# Fitting a minibinder to Rivularia GspH

The target was general secretion pathway protein GspH from Rivularia sp. PCC 7116: MKFKNKSKFLTTGFYRIFYLVPIIFMAYAYIESNVLTSCACKSKSSEGKVYTGVMNRAQQALYLEKNFFAKSFNELSQIQNLGFTRETKYYRYSVQAPESAVFHYAVPRRKILEKQESLKIKSYVGAVFIISDPEHKSKTQTKAIICQFDTSGAILPQPTLENNLPICPKGTSSL

The starting design was a 72-residue minibinder: MLSRARLLRIFALAAADDNSRLSANEDTLEKAYRSIKRARKKGLPARFPFKLDGVRFRLEIENGRPRLVVEP

This is the structural model for those sequences.
């Protein structure tokens, strides 16, 4: 097993194997990159919508029981016993609670905003408003809305309340 | 103590209730309740993974309280 021709043959065989192995690795890396990118766009946009919906419902449940809104993401998660993270790979979540409403923001992180056009990851704003009967002001309810932004800008206009009806800002879609 | 009502309350946070998913959501809740109750009787970790709207959730018991977790 020690002929010089065998050495040439083994070298030729190794060349073919070495040639194939790098090609296979590059194909795997390319596939994993494309699959992760595609999955991240679809599943992470779904993440933003789902998180915002859960936060809206959690605030409505809290208001029904205690007559107040949680003023922060951490407070809401602690009161309602949620295992949610405020910042994920693709989204940053936040809460703003003015006197008669609460807003939940799901905004793509800065790194994603720089590449958003190619990834099509959308921003979301959830709102919960206090709705009252003008004739029975001691009776209060809440109404929620989720607005999907066509763009992913970091500054998001807020939903408004008109005649006890939540309205999404222009340039957004109600969900 | 765990009750069906407490589990329903936290499960409803995950469920975007609409008419097209009412029976599936009720079946999922019942399965979760039975699974968690059985696990607690055996002294096992009480956890129930489920999926809604393409998002993976887990119901669990933490310090005697139902907890809703979103899995990555």
């Amino acid at each position: 097993m020690k002929f010089k021709n065998k050495s040439k043959f083994l070298t030729t065989g190794f060349y073919r194997i070495f040639y194939l192995v790098p090609i296979i690795f590059m194909a795997y890396a390319y596939i994993e990159s494309n699959v992760l990118t595609s999955c991240a766009c679809k599943s992470k946009s779904s993440e933003g919508k789902v998180y915002t919906g859960v936060m809206n419902r959690a605030q409505q449940a809290l208001y029904l029981e205690k007559n107040f809104f949680a003023k922060s993401f951490n407070e809401l998660s602690q009161i309602q016993n949620l295992g949610f993270t405020r910042e994920t790979k693709y989204y940053r979540y936040s809460v703003q609670a003015p006197e008669s409403a609460v807003f939940h923001y799901a905004v793509p992180r800065r790194k994603i905003l720089e590449k958003q056009e190619s990834l099509k990851i959308k921003s979301y704003v959830g709102a919960v408003f206090i709705i009252s009967d003008p004739e029975h002001k001691s009776k209060t309810q809440t109404k929620a809305i989720i607005c999907q932004f066509d763009t992913s800008g970091a500054i998001l206009p807020q939903p408004t309340l008109e005649n006890n009806l939540p309205i999404c800002p222009k340039g957004t879609s109600s969900l | 103590m765990l009750s069906r009502a407490r589990l329903l309350r936290i499960f409803a946070l995950a469920a975007a209730d609409d008419n097209s998913r009412l029976s599936a959501n009720e079946d999922t809740l019942e399965k979760a309740y039975r699974s968690i109750k059985r696990a607690r009787k055996k002294g096992l970790p009480a956890r129930f993974p489920f999926k809604l709207d393409g998002v993976r959730f887990r119901l669990e018991i933490e310090n005697g309280r139902p907890r809703l977790v979103v899995e990555p």

The site combined a helical surface of the target, from Ser43 to Glu65, with its stretch from Ile79 to Thr88. The binder's first helix lay against target Arg57, Ala58 and Glu65, its second strand covered target Val50, and its third strand formed backbone hydrogen bonds with target Asn81 and Gly83.

All structures here were predicted, and the binding outcomes were computed from them rather than measured. Each mutant carried replacements in the parent sequence, meaning the best binder so far.

## The first helix and third strand

L13E+R65L+R67Q: a much worse binder, by prediction. No reliable pose emerged. Binder Leu13 had rested against target Arg57 and Ala58, while binder Arg65 and Arg67 had leaned on target Asn81. Placing a carboxylate against the small, nonpolar alanine may have been costly.

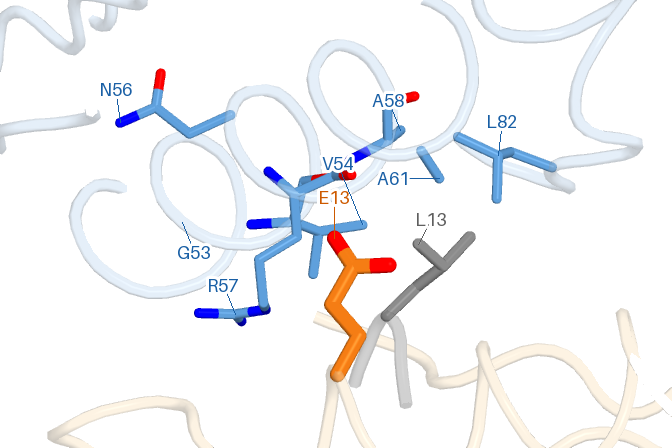
L13E overlaid on the parent's pose near target Val54, Arg57 and Ala58, with the old side chain gray, the new one orange and target residues blue. Dashes in these pictures mark polar contacts in a single prediction; some don't hold up in repeat predictions, and the text doesn't count them.

What L13I+A14V+D53E did to predicted binding was strengthen it. Binder Ile13 kept the backbone hydrogen bond to target Arg57 and the contact with Ala58, and binder Val14 settled against target Val54, which alanine had only grazed. Binder Glu53 traded aspartate's backbone hydrogen bond to target Ser46 for a salt bridge with Lys49 and contact with Val50. Longer reach and fuller packing plausibly helped, though the pose also shifted. This became the parent sequence.

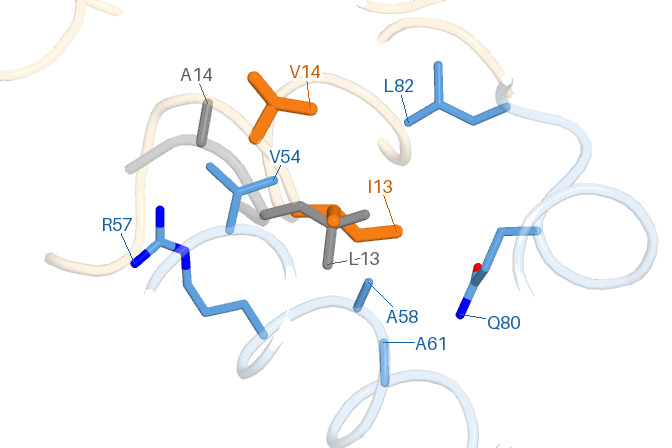
L13I and A14V beside target Val54, Arg57, Ala58 and Leu82.

The R9K+P66A+L68A mutant engaged the target far less strongly in the model than its parent did, and could not be placed confidently. Binder Arg9 had bonded to target Glu65 and Gln80, while binder Pro66 and Leu68 had paired with the backbone of target Gly83. Alanines can still form backbone bonds, but offer less surface to support them.

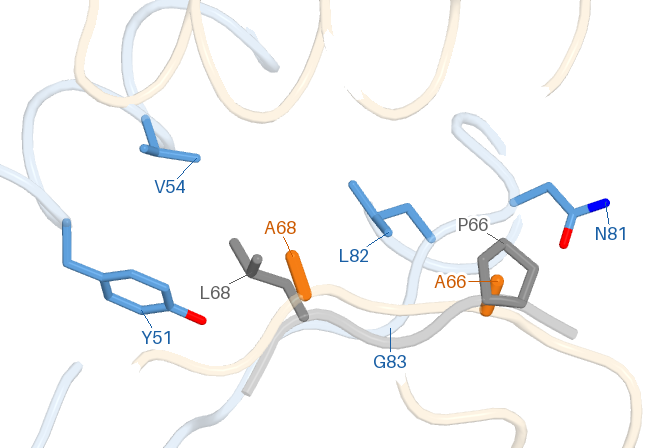
L68A and P66A on the parent's pose, near target Tyr51, Leu82 and Gly83.

## Around target Lys49 and Val50

Let's talk about D17E+E53W+F57Y. It badly hurt predicted binding, leaving no dependable pose. Binder Asp17 had been peripheral, but Trp53 could not keep glutamate's salt bridge to target Lys49. Binder Tyr57 also added a hydroxyl to the ring that had lain against target Val50 and Tyr51.

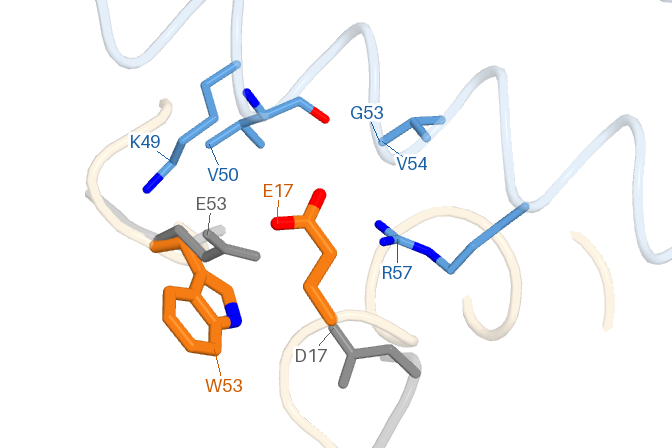
D17E and E53W on the parent's pose, near target Lys49, Val50 and Arg57.

Consider D17V+F57W+R67K. Relative to the parent, its predicted affinity was sharply lowered. Binder Trp57 still met target Val50 and Tyr51, binder Lys67 still touched target Gly83, and position 17 lost only a glancing contact with target Arg57. These contacts did not explain the drop.

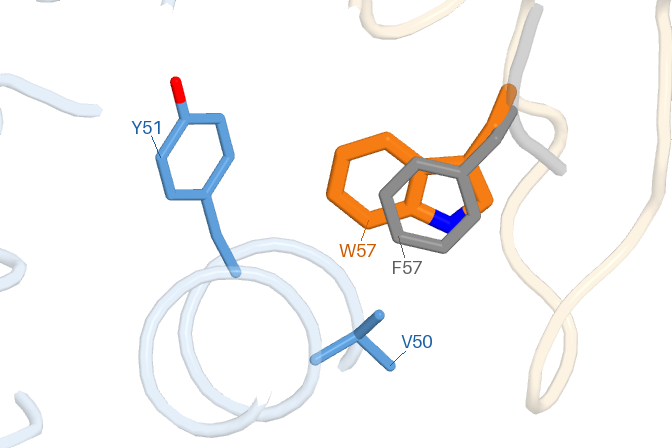
F57W beside target Val50 and Tyr51, with the old binder overlaid on the new pose.

E53I+F57I+R67Q: a far weaker predicted binder, with no convincing placement. Binder Ile53 gave up the charge facing target Lys49, and Ile57 replaced a broad ring with a smaller, branched group over target Val50. Either could have mattered, as could changing binder Arg67 beside target Gly83.

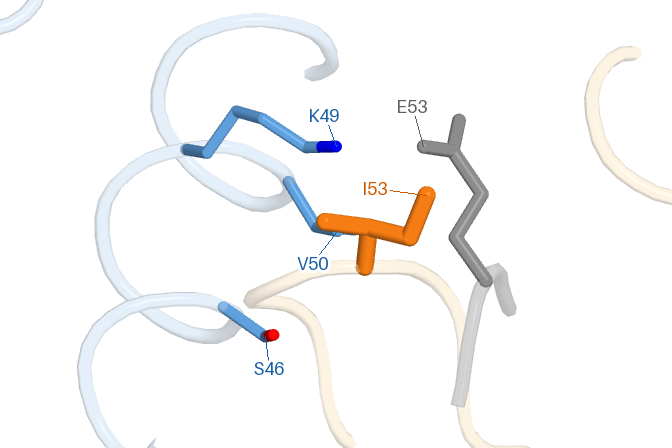
E53I on the parent's pose, near target Ser46, Lys49 and Val50.

What I13E+V14L+E53M did to modelled binding was weaken it greatly. The pose became uncertain. Binder position 13 again presented an acid where a hydrocarbon had met target Ala58, Leu14 added bulk beside target Val54, and Met53 had no charge for target Lys49.

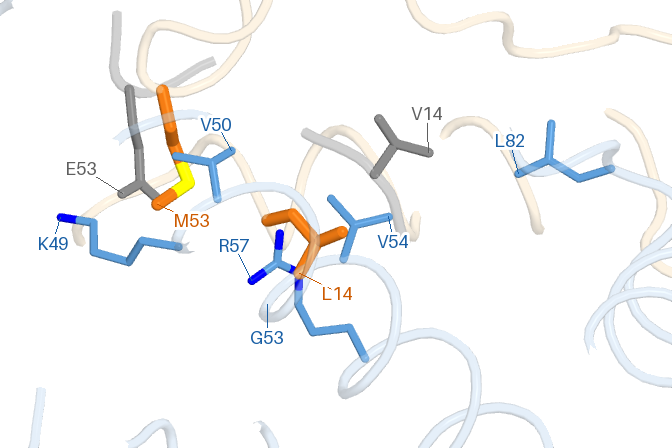
E53M and V14L on the parent's pose, near target Lys49, Val50 and Val54.

The R6Q+I13F+L52R mutant was predicted to engage the target much less strongly than its parent, and found no trustworthy pose. Binder Arg6 had hydrogen-bonded to the backbone of target Asn81, and binder Leu52 had touched target Val50. Phenylalanine at 13 may have been too large for the space by target Ala58, but it was not tested alone.

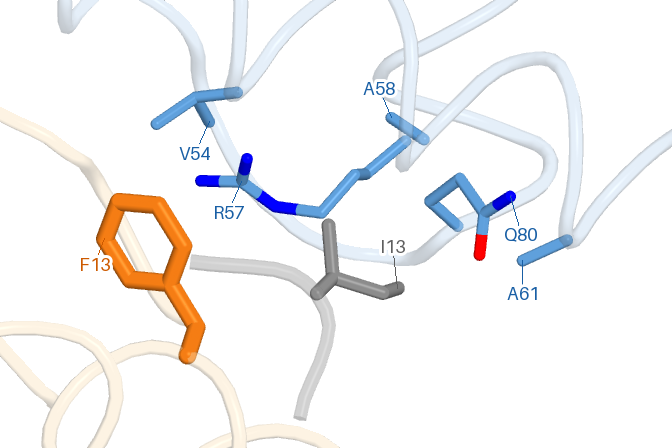
I13F on the parent's pose, near target Arg57, Ala58 and Ala61.

Let's talk about E53W+V55N+P66H. It cost a great deal of predicted binding, and the placement was unresolved. Besides removing the acid facing target Lys49, it made binder Val55 polar where it had contacted target Ser46, Glu47 and Val50. It also removed the proline nestled against target Asn81 and Leu82.

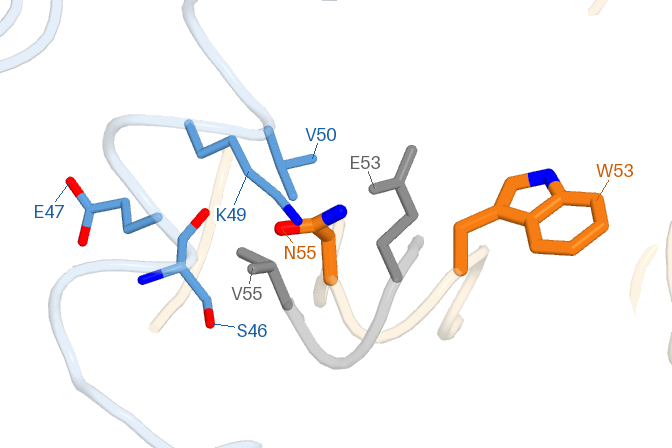
V55N and E53W on the parent's pose, near target Ser46, Glu47, Lys49 and Val50.

Consider V14A+F57Y+R67Y. Its computed affinity fell far below the parent's, with no reliable pose. Binder Ala14 undid the added bulk against target Val54, Tyr57 again brought a hydroxyl toward target Val50 and Tyr51, and Tyr67 put a ring where arginine had touched target Gly83. Their separate effects were unknown.

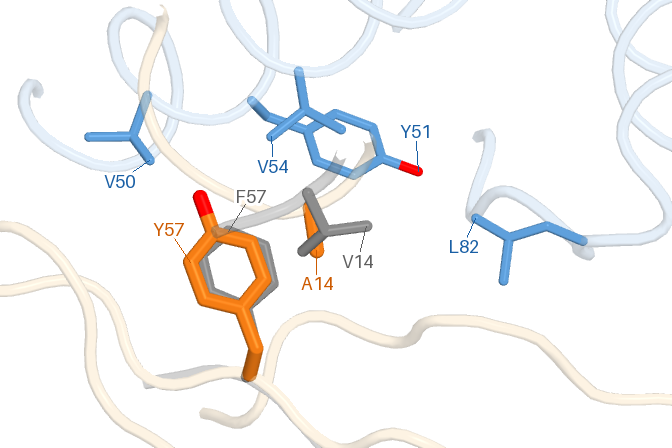
F57Y and V14A on the parent's pose, near target Val50, Tyr51 and Val54.

## Along target Arg57 and Glu65

A12H+L52R+V69I: a better binder, according to the prediction. Binder His12 gained a backbone hydrogen bond to target Arg57, where alanine had made no steady contact. Binder Arg52 kept leucine's contact with target Val50, presumably through its hydrocarbon stem, despite bringing a like charge near target Arg57. Binder Ile69 made no lasting contact.

Elsewhere, binder Leu68 gained packing against target Val54 and binder Gly64 bonded to target Asn81, while binder Val14 lost its bond to target Arg57. No single replacement could take the credit, and all three passed into the new parent sequence.

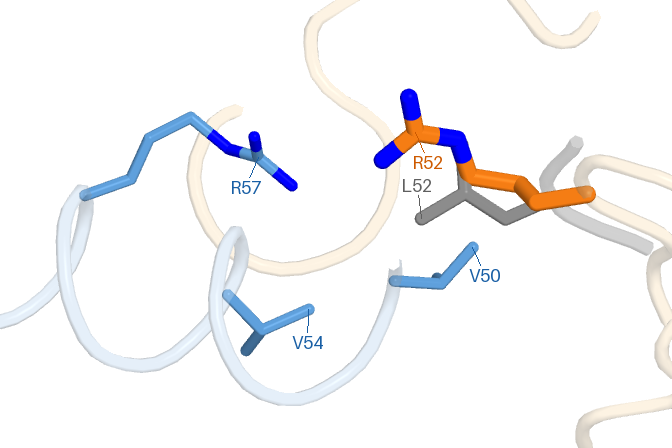
L52R beside target Val50, Val54 and Arg57.

What R9V+T28E+G64N did to predicted binding was weaken it severely. Binder Val9 lost arginine's salt bridge to target Glu65, Asn64 lost glycine's backbone bond to target Asn81, and position 28 stayed out of contact. The pose shifted, and binder His12 let go of target Arg57.

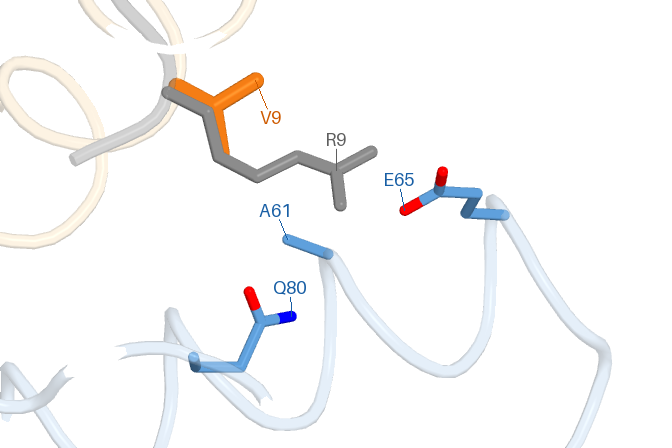
R9V beside target Ala61, Glu65 and Gln80.

The R9W+I10N+V70L mutant engaged the target far less strongly than its parent in the prediction. Binder Trp9 touched target Ala61 and hydrogen-bonded to Glu65, but offered no charge, and binder Asn10 lost a marginal contact. Binder Leu70 met only target Tyr51, whereas valine had also reached Glu47 and Thr88. New contacts with target Arg57 in the shifted pose evidently did not compensate.

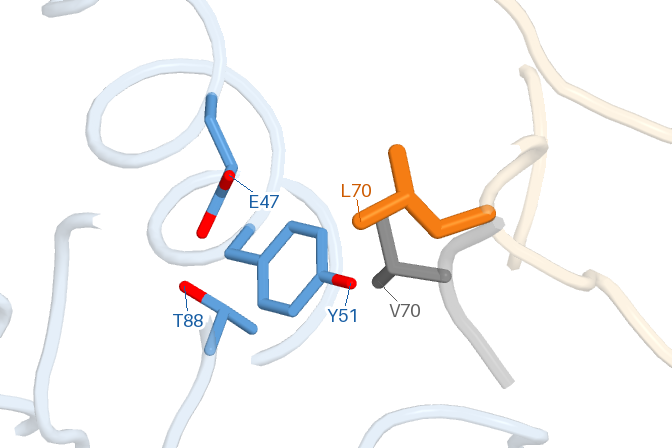
V70L beside target Glu47, Tyr51 and Thr88.

## The central patch and its edges

Let's talk about E53Q+F57H+R65Q. It hurt modelled binding badly and left the pose undetermined. Binder Gln53 kept glutamate's shape without its charge for target Lys49, and His57 offered target Val50 a more polar ring. Binder Arg65 had only brushed target Asn81, making the other two likelier causes.

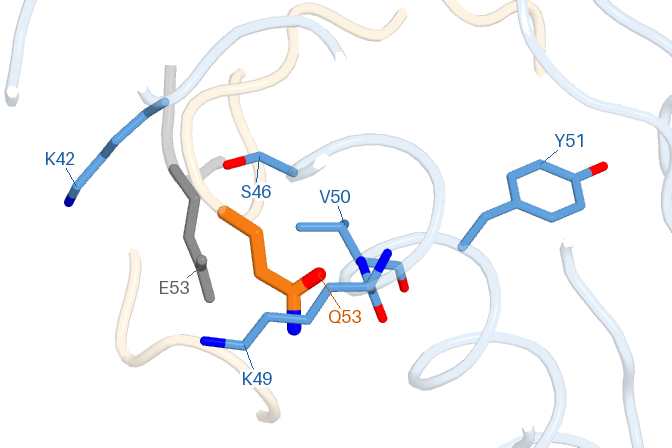
E53Q on the parent's pose, near target Ser46, Lys49 and Val50.

Consider I13D+A15E+R65S. Predicted affinity was greatly lowered relative to the parent, and no firm pose emerged. Binder Ala15 and Arg65 had been marginal, but Ile13 had covered target Ala58 and Ala61. An acid there probably suited those methyl groups poorly, even with target Arg57 nearby.

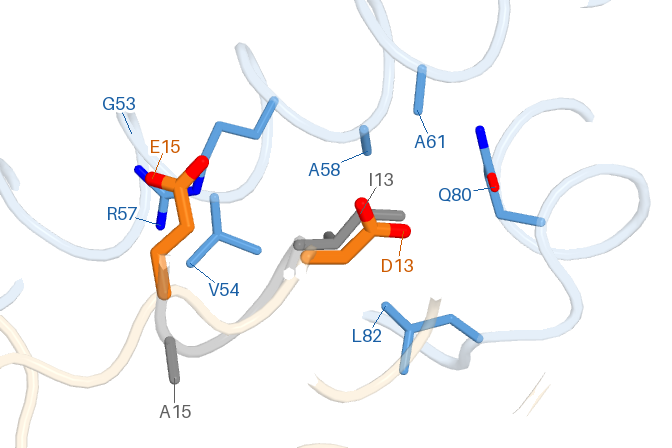
I13D and A15E on the parent's pose, near target Arg57, Ala58 and Ala61.

L2A+A16L+L59F: a much poorer predicted binder, without a credible pose. Binder Ala16 had sat against target Arg57, while binder Leu2 and Leu59 had only skimmed target Asn81 and Leu82, respectively. Crowding from the larger side chains at 16 or 59 was one possible cause.

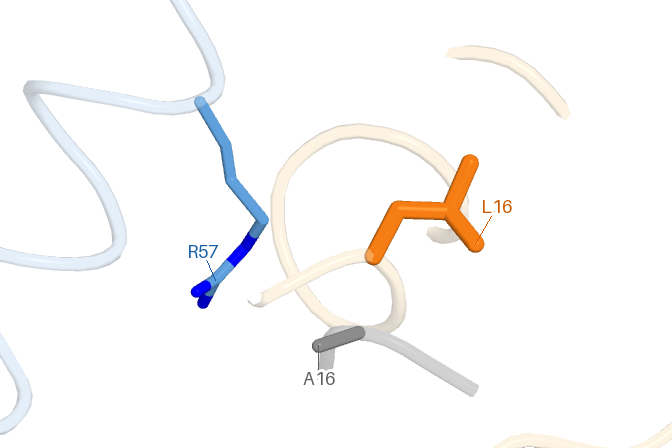
A16L on the parent's pose, near target Arg57.

What I13L+V14I+P66F did to predicted binding was weaken it considerably. Binder Leu13 touched target Arg57 and Ala58 but missed Ala61, and binder Ile14 lost valine's contact with target Leu82. Binder Phe66 kept the backbone pairing with target Gly83 but leaned on Leu82 instead of Asn81. Binder His12 also lost its bond to target Arg57, suggesting a fit sensitive to side-chain shape.

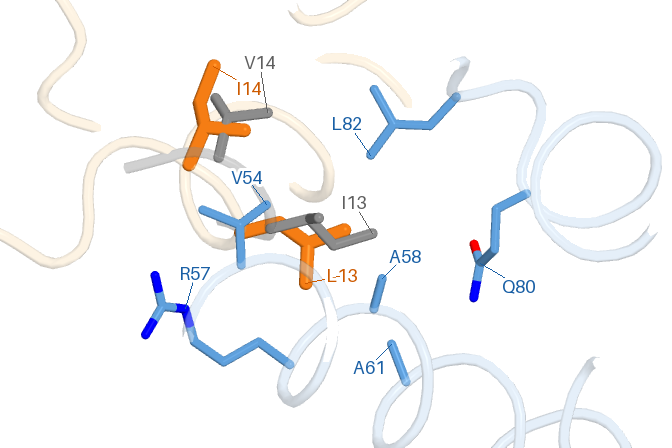
I13L and V14I beside target Val54, Ala58, Ala61 and Leu82.

The R6S+V14G+V55T mutant was predicted to engage the target much less strongly than its parent, with no settled pose. Binder Ser6 was probably too short to keep arginine's hydrogen bond to target Gln80. Binder Gly14 removed the side chain touching target Leu82 and may have loosened the helix, while Thr55 added a hydroxyl near target Ser46 and Glu47.

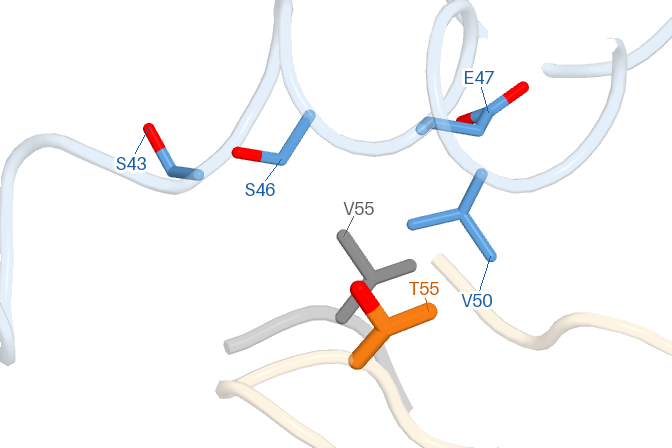
V55T on the parent's pose, near target Ser46, Glu47 and Val50.

## What the target wants

The best design carried A12H+L13I+A14V+L52R+D53E+V69I and was predicted, with a confident interface, to bind far better than the start.

Its sequence was: MLSRARLLRIFHIVAADDNSRLSANEDTLEKAYRSIKRARKKGLPARFPFKREGVRFRLEIENGRPRLIVEP

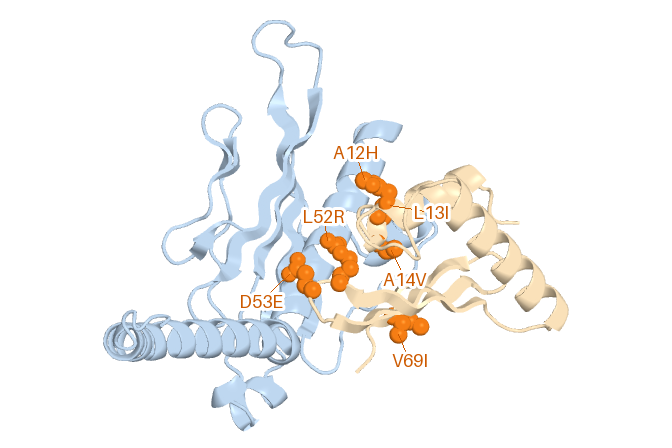
The whole final complex, with the target pale blue, the binder pale orange and side chains that differ from the start as orange spheres.

Because replacements came in groups, these preferences remain inferences. The predictions favored complementary charges at the edges: binder Arg9 for target Glu65, and binder Glu53 for target Lys49. Between them, they favored compact, branched hydrocarbons, with binder Ile13 over target Ala58 and Ala61, and binder Val14 near target Val54 and Leu82. Binder Phe57 and the stem of Arg52 covered target Val50, while the backbones of binder His12 and Ile13 held target Arg57.

They also favored keeping binder Pro66 and Leu68 paired with the backbone of target Gly83, binder Val70 against target Tyr51, and binder Val55 against target Ser46 and Glu47. Changes to avoid, on this computed evidence, were acids or a bulky ring at binder position 13, uncharged residues at 9 or 53, polar residues at 55, and substitutes for Phe57 or Pro66.